The target is a DUF3231 family protein from Siminovitchia fortis.

Target sequence: MPLTSSELATLWIVYQKKTMMVRVVDYLLSKNQDPECIEVLQTFYEGETEFVSELAQIFKQEGAVVPVGFTEKDVNCDAPRLFDDIFDVMYLRTMMKIATGIHALHMTMAYRKDIMGLYRKSSEFAEEILVSATQC

Starting 78-residue minibinder: GESIYELIKELFKLIDELDDDDDDDIIEEIEKVAQKIADKIKNEKGDELKIVILFLMGASLHPKVAKIIIKEILKIAQ

Folding the sequences together gives this model.
Amino acid sequence: MPLTSSELATLWIVYQKKTMMVRVVDYLLSKNQDPECIEVLQTFYEGETEFVSELAQIFKQEGAVVPVGFTEKDVNCDAPRLFDDIFDVMYLRTMMKIATGIHALHMTMAYRKDIMGLYRKSSEFAEEILVSATQC
Amino acid sequence: GESIYELIKELFKLIDELDDDDDDDIIEEIEKVAQKIADKIKNEKGDELKIVILFLMGASLHPKVAKIIIKEILKIAQ
């Protein structure tokens, strides 16, 4: 079953947001020195990167152009450190609170089971990271 | 003044507070802080500008303040 225009649009938006978050967290990881904070940030980075790959595969399978998104060229990890270790995790927690709701909304807008499943997994992952960030 | 680091910290603290209390005073404070961030960064170039813009883009995902934050991002581009 082909993607609806709404499904394609939400996939495009989510791809941009996830690639953005990957770049920001890559920068944070390059500066953070607290092992517990690093573990949360790294877990997010790895999971979010996997979601980006899954999204890219969906675009390819549908014959759509894979968006460029945000890349390594958009953030220089050698740039000076702006924040402290605790803020990095508080920032991630705030972003995961927002993401949990956004992905749940996108799931309710989807019609294909694989797209609904992707958004459900993304929302669950955001919630898991939120819990880990809160405990850090 | 306040450093851009401290302003971004304050911005995200206020966004968290907004979720607990949907108060127009908190929204007004978010607008003031976002304006200060935009004013401080608009003359910067390179890597710091890029990072700050990405943090503002993150804040713009919050539905109650999206318009306010996007307005300030657009001022930086001009």

Every structure here is predicted, and each verdict on binding comes from computed assessment of those structures rather than from measurement.

What does G58T, in the binder's third helix, do to the starting design?

Prediction: The modelled interface improves, and this mutant becomes the running best. Glycine only grazes the target's M20 and M95, whereas threonine packs against both, adds M21 and hydrogen-bonds to Y91. It probably fills a gap among the methionines while giving the tyrosine a polar partner.

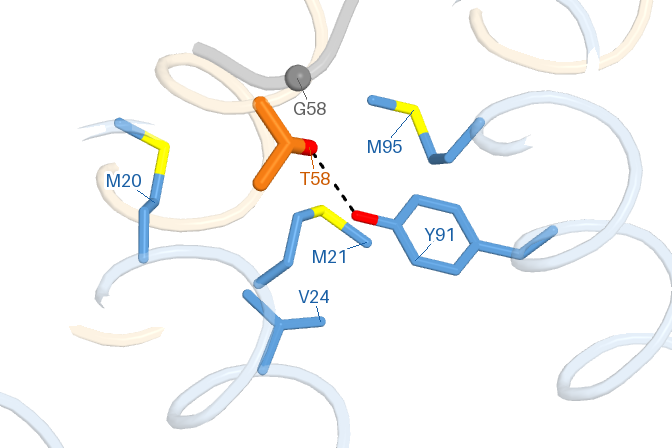
G58T beside target M20, M21, Y91 and M95, with the old side chain gray, the new one orange and target residues blue. The close-ups each come from a single predicted structure, whose polar contacts are dashed; the description keeps to bonds found in a majority of the models.

How does the running best respond to E48K, early in the same helix?

Prediction: It underperforms badly in silico. The glutamate rests against target P80, and with lysine no reliable pose emerges. Charge reversal may be responsible, but a proline contact does not explain so large an effect.

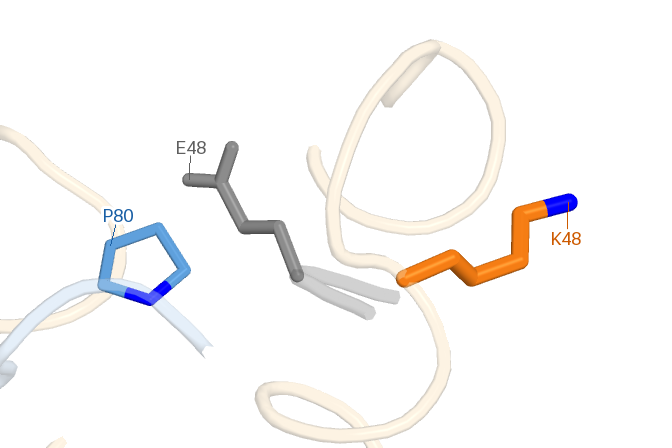
E48K near target P80, with the designs superimposed.

What happens with L54W, also in the third helix?

Prediction: Predicted affinity falls sharply. Leucine sits against target V24, F70 and V75. Tryptophan keeps these, reaches M20, R23 and D74, and hydrogen-bonds to the D74 backbone. The ring may be too bulky to settle comfortably, although the contacts themselves show no reason for the loss.

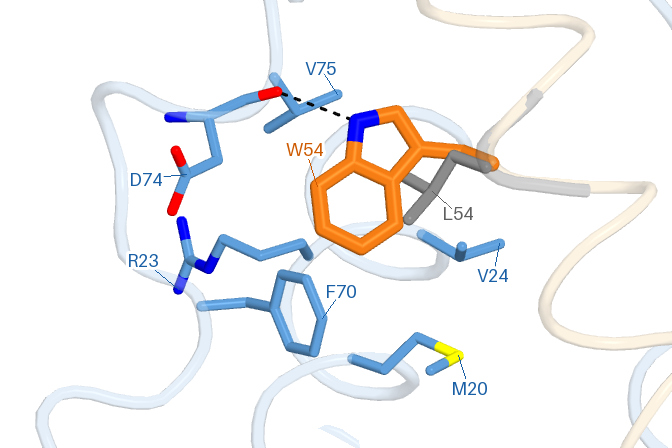
L54W among target M20, R23, V24, F70, D74 and V75.

How does T58Q fare?

Prediction: This mutant is predicted to bind far worse. Glutamine still touches the three target methionines, but only packs against Y91, without threonine's hydrogen bond. Binder F12 and L61 also lose target M95, suggesting that the longer polar side chain disturbs nearby packing.

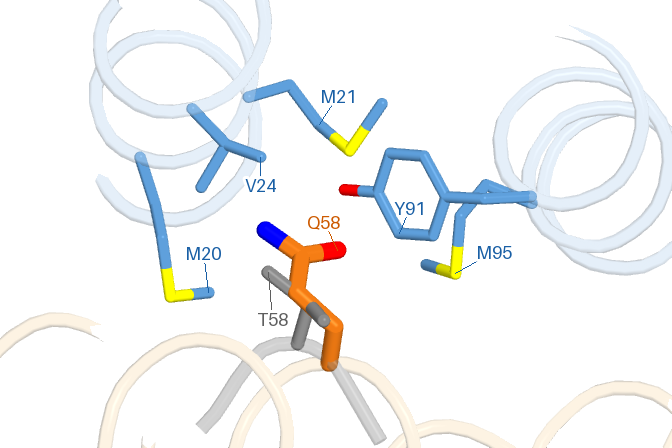
T58Q beside target M20, M21, Y91 and M95.

What follows from D16K, in the binder's first helix?

Prediction: The modelled interface deteriorates severely. Aspartate forms salt bridges with target R93 and K97 and touches T94. Lysine finds no lasting partner and the binder shifts, plausibly because like charges now repel.

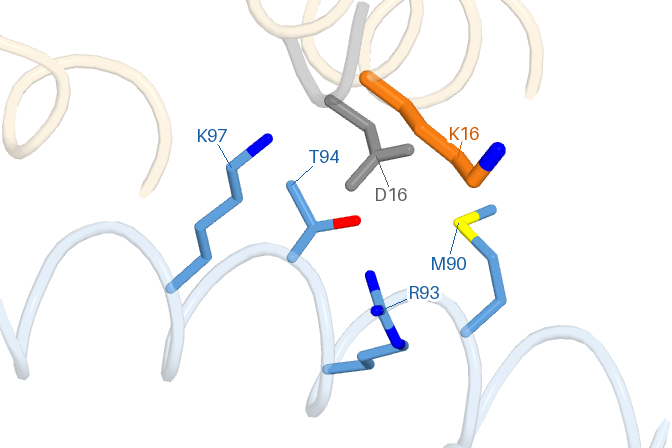
D16K near target R93, T94 and K97.

What is the effect of F55N, midway along the third helix?

Prediction: Predicted affinity drops steeply. Phenylalanine nestles among target V24, Y27, F83 and Y91, and with asparagine the binder has no dependable placement. A small amide is probably a poor filling for this hydrophobic, aromatic pocket.

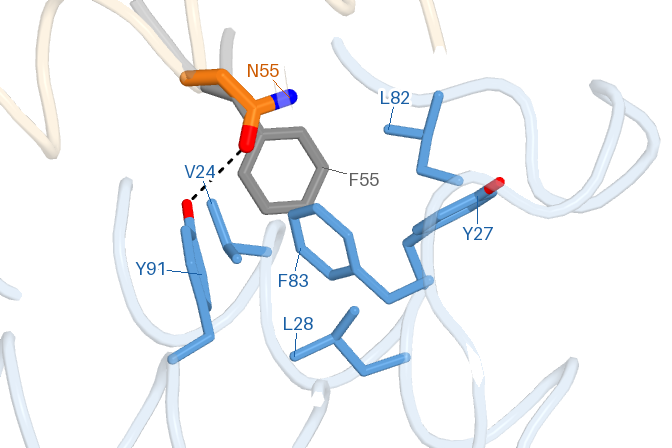
F55N among target V24, Y27, F83 and Y91.

And F55S, at the same position?

Prediction: It too is predicted to bind far worse, and its pose is uncertain. Serine offers even less surface to the pocket the ring occupies. Both mutants point to a need for nonpolar bulk, though neither separates size from polarity.

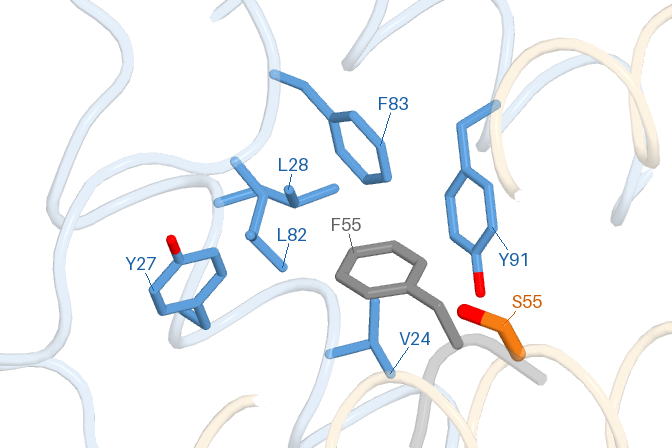
F55S among target V24, Y27, F83 and Y91.

How does T58V compare with the running best?

Prediction: It underperforms by a wide margin in silico, yielding no trustworthy pose. Valine has nearly threonine's shape, with a methyl replacing the hydroxyl. That implicates the hydrogen bond to target Y91, which valine cannot make.

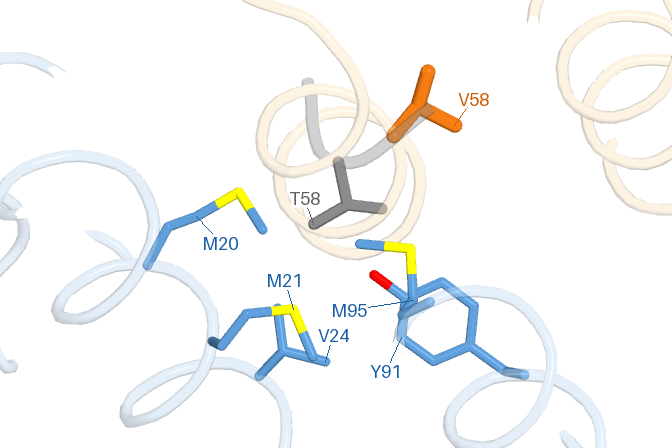
T58V beside target M20, M21, Y91 and M95.

What does L61F do, near the end of the third helix?

Prediction: Predicted affinity rises, and L61F joins G58T in the running best. Leucine touches target K17, M20 and M95, and phenylalanine adds M21. Flexible methionines pack well against aromatic rings, which may outweigh the contacts lost at binder I51, L54 and T58.

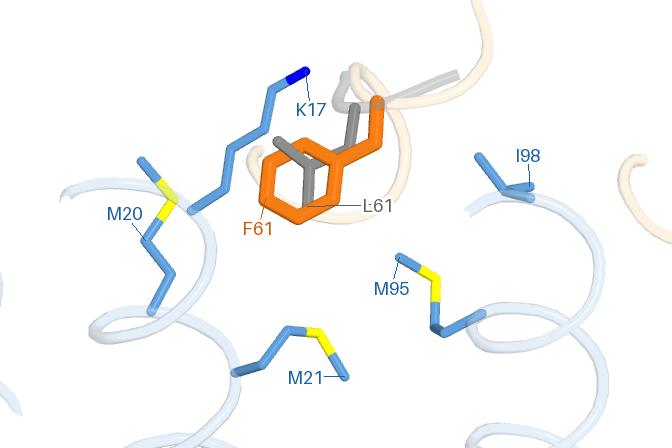
L61F beside target K17, M20, M21 and M95.

What does D16K do with F61 in place?

Prediction: The modelled interface again deteriorates greatly. The salt bridges to target R93 and K97 and a hydrogen bond to T94 disappear. The binder moves, and its new lysine hydrogen-bonds to the backbone of target K73 instead, apparently a poor exchange.

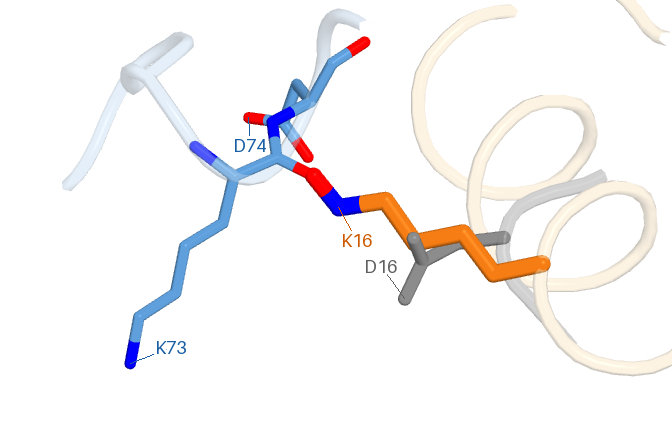
D16K near target K73 and D74, with the designs superimposed.

How does F12H, in the first helix, turn out?

Prediction: The mutant is predicted to bind much worse. Phenylalanine lies against target F87, Y91 and M95, while histidine leaves the complex without a convincing pose. Its smaller, more polar ring probably suits this greasy patch poorly.

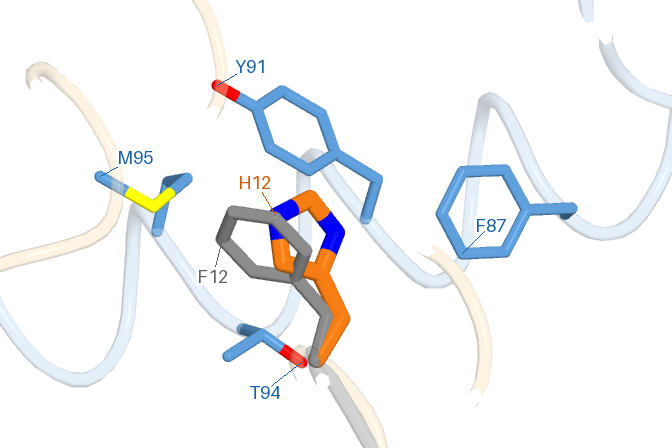
F12H beside target F87, Y91 and M95.

What comes of F61Y?

Prediction: Predicted affinity falls. Tyrosine keeps all four of phenylalanine's packing partners and adds a hydrogen bond to the target's K17 backbone, while binder I51 loses target V75. The new bond may not repay the cost of taking a hydroxyl out of water.

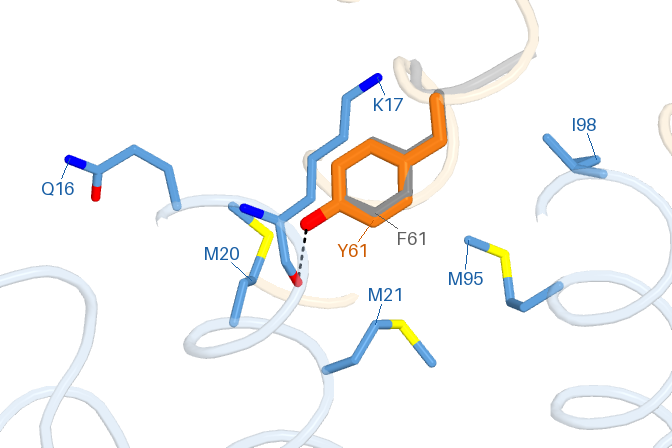
F61Y beside target K17, M20, M21 and M95.

What about I51D, in the third helix?

Prediction: It underperforms heavily in silico. Isoleucine packs against target Y27 and V75, and the aspartate mutant cannot be placed with confidence. Burying a charge against these uncharged side chains is likely to be costly.

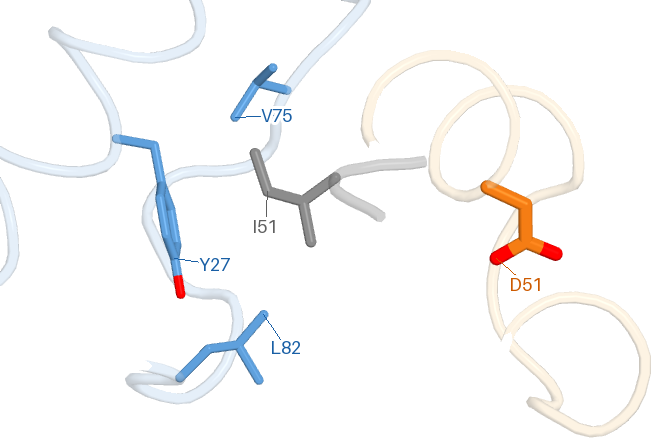
I51D near target Y27, V75 and L82, with the designs superimposed.

How does the design take T58M?

Prediction: The modelled interface deteriorates drastically, and no credible pose results. Threonine touches target M21 and M95 and bonds to Y91. Methionine lacks the hydroxyl and, like glutamine, may be too long for the space.

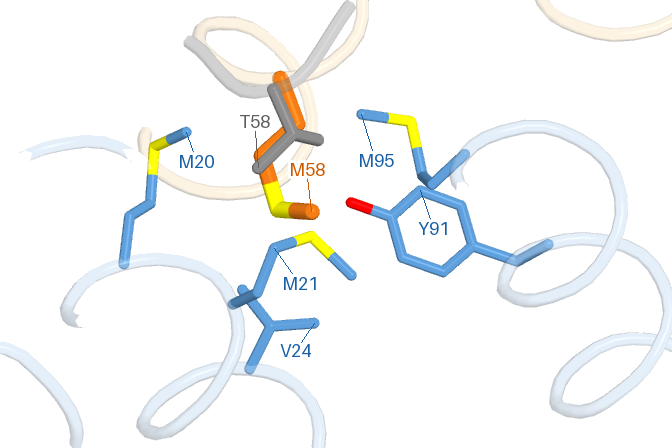
T58M beside target M20, M21, Y91 and M95.

What does L18V do, in the loop after the first helix?

Prediction: Predicted affinity is about level, so the running best keeps its leucine. Neither side chain makes lasting contact with the target. Elsewhere, binder D20 gains a salt bridge to target K97 and binder F55 loses target L28, with little net effect.

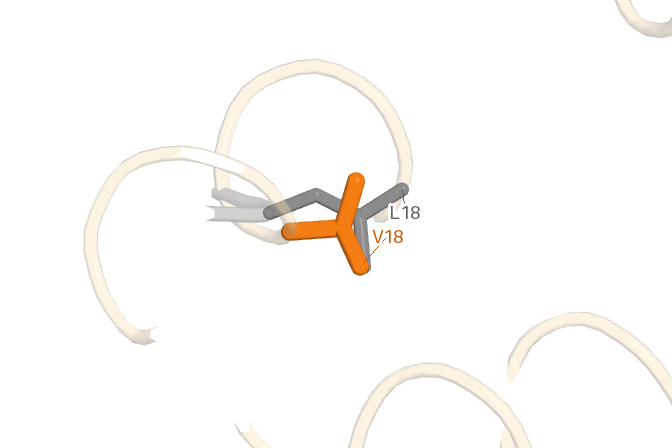
L18V, with no target residue close enough to be drawn.

How does I8L, in the first helix, compare?

Prediction: It is predicted to bind about as well, and is not carried forward. Both isomers pack against target F83, so this contact seems to accept either branching pattern.

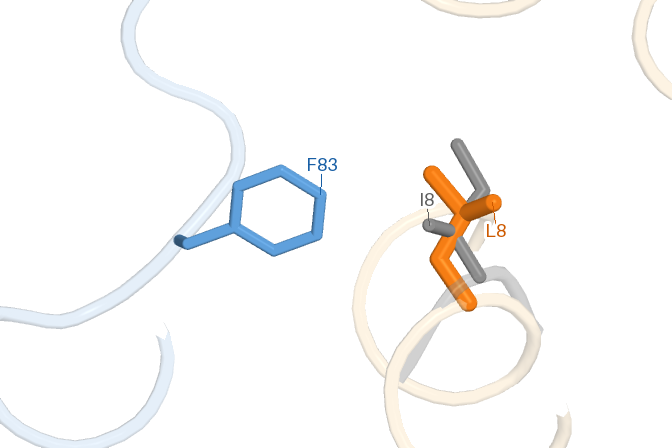
I8L beside target F83.

What happens with Y5H, near the start of the binder?

Prediction: This mutant outperforms the running best in silico and takes its place. Histidine touches target L82 and F83, just as tyrosine does. Farther away, binder K50 gains a hydrogen bond to the target's K73 backbone and packs against D74, and binder L54 regains target V75, while binder D47 lets go of target N76. The benefit may come from a subtle reseating, since the local contacts do not explain it.

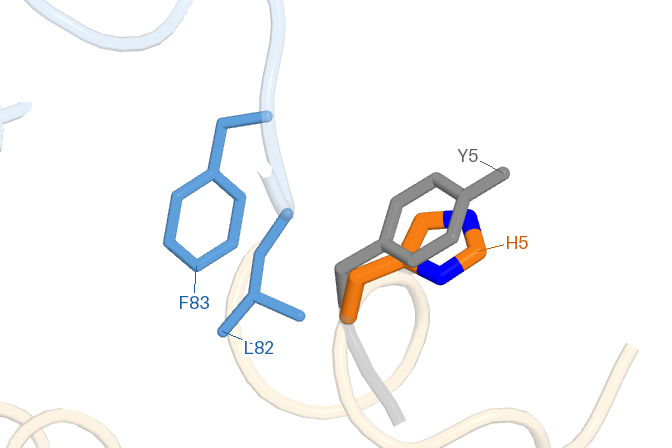
Y5H beside target L82 and F83.

How does F12L fare on this background?

Prediction: Predicted affinity falls a long way. Phenylalanine touches target Y91 and M95, whereas leucine touches F87, Y91 and T94 but misses M95. Binder E48, L54 and P63 each lose a contact too. Taken with F12H, this suggests that the site needs a ring that is both large and nonpolar.

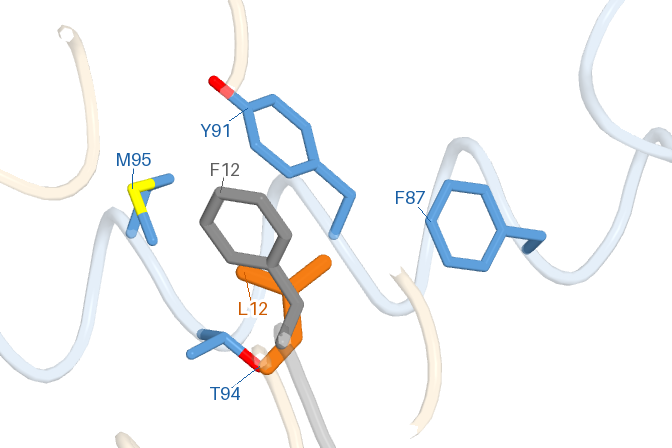
F12L beside target F87, Y91, T94 and M95.

What does T58V do with H5 and F61 both present?

Prediction: It is again predicted to bind far worse. This time there is a pose to inspect: valine keeps the packing on target M20, M21 and M95 but loses the hydrogen bond to Y91. Binder K50 also loses target K73 and D74. Similar local packing with a much poorer outcome strengthens the inference that the hydroxyl matters.

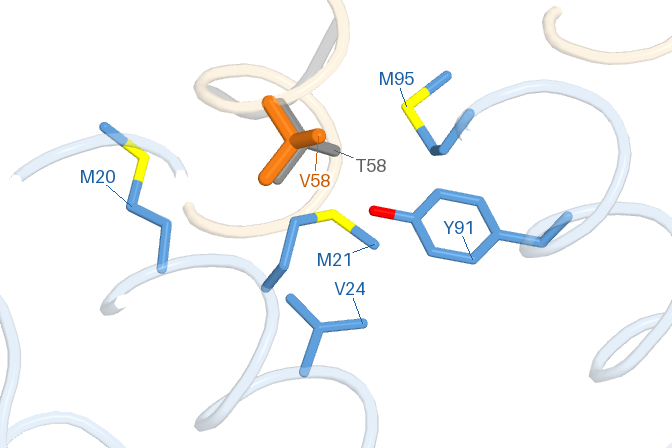
T58V beside target M20, M21, Y91 and M95.

The best design overall carries Y5H, G58T and L61F. It is predicted to bind far better than the starting design, and its interface is modelled with confidence.

Final sequence: GESIHELIKELFKLIDELDDDDDDDIIEEIEKVAQKIADKIKNEKGDELKIVILFLMTASFHPKVAKIIIKEILKIAQ

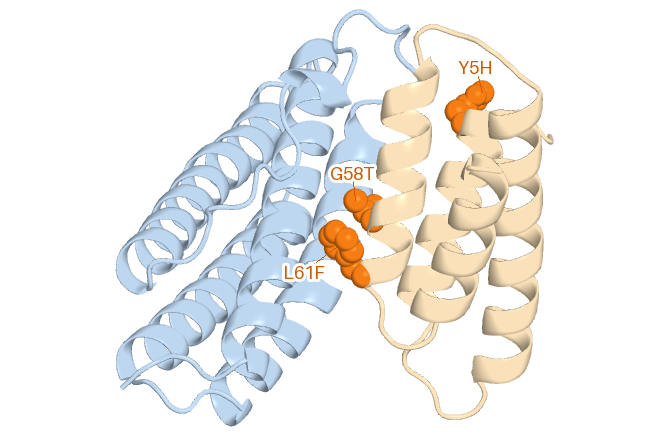
The whole final complex, with the target pale blue, the binder pale orange and the side chains that differ from the start as orange spheres.

For this target, the predictions favor a hydrophobic core with a few well-placed polar groups. They favor phenylalanine at binder position 12, against target Y91 and M95; at 55, against V24, L28, F83 and Y91; and at 61, against K17 and the methionines. Beside these rings, binder I51 and L54 cover the patch around target V24 and V75 with medium-sized nonpolar side chains. Binder position 58 prefers threonine, compact enough to sit among the methionines and able to hydrogen-bond to target Y91.

Around that core, the predictions favor aspartate at binder position 16, facing target R93 and K97, glutamate at 48, and histidine over tyrosine at 5. Positions 8 and 18 each tolerate the conservative mutation tried. The models argue against lysine at 16 or 48, polar replacements at 12, 51, 55 or 61, leucine at 12, tryptophan at 54, and longer or hydroxyl-free side chains at 58. As L54W and F61Y show, an extra contact or hydrogen bond does not by itself raise predicted affinity.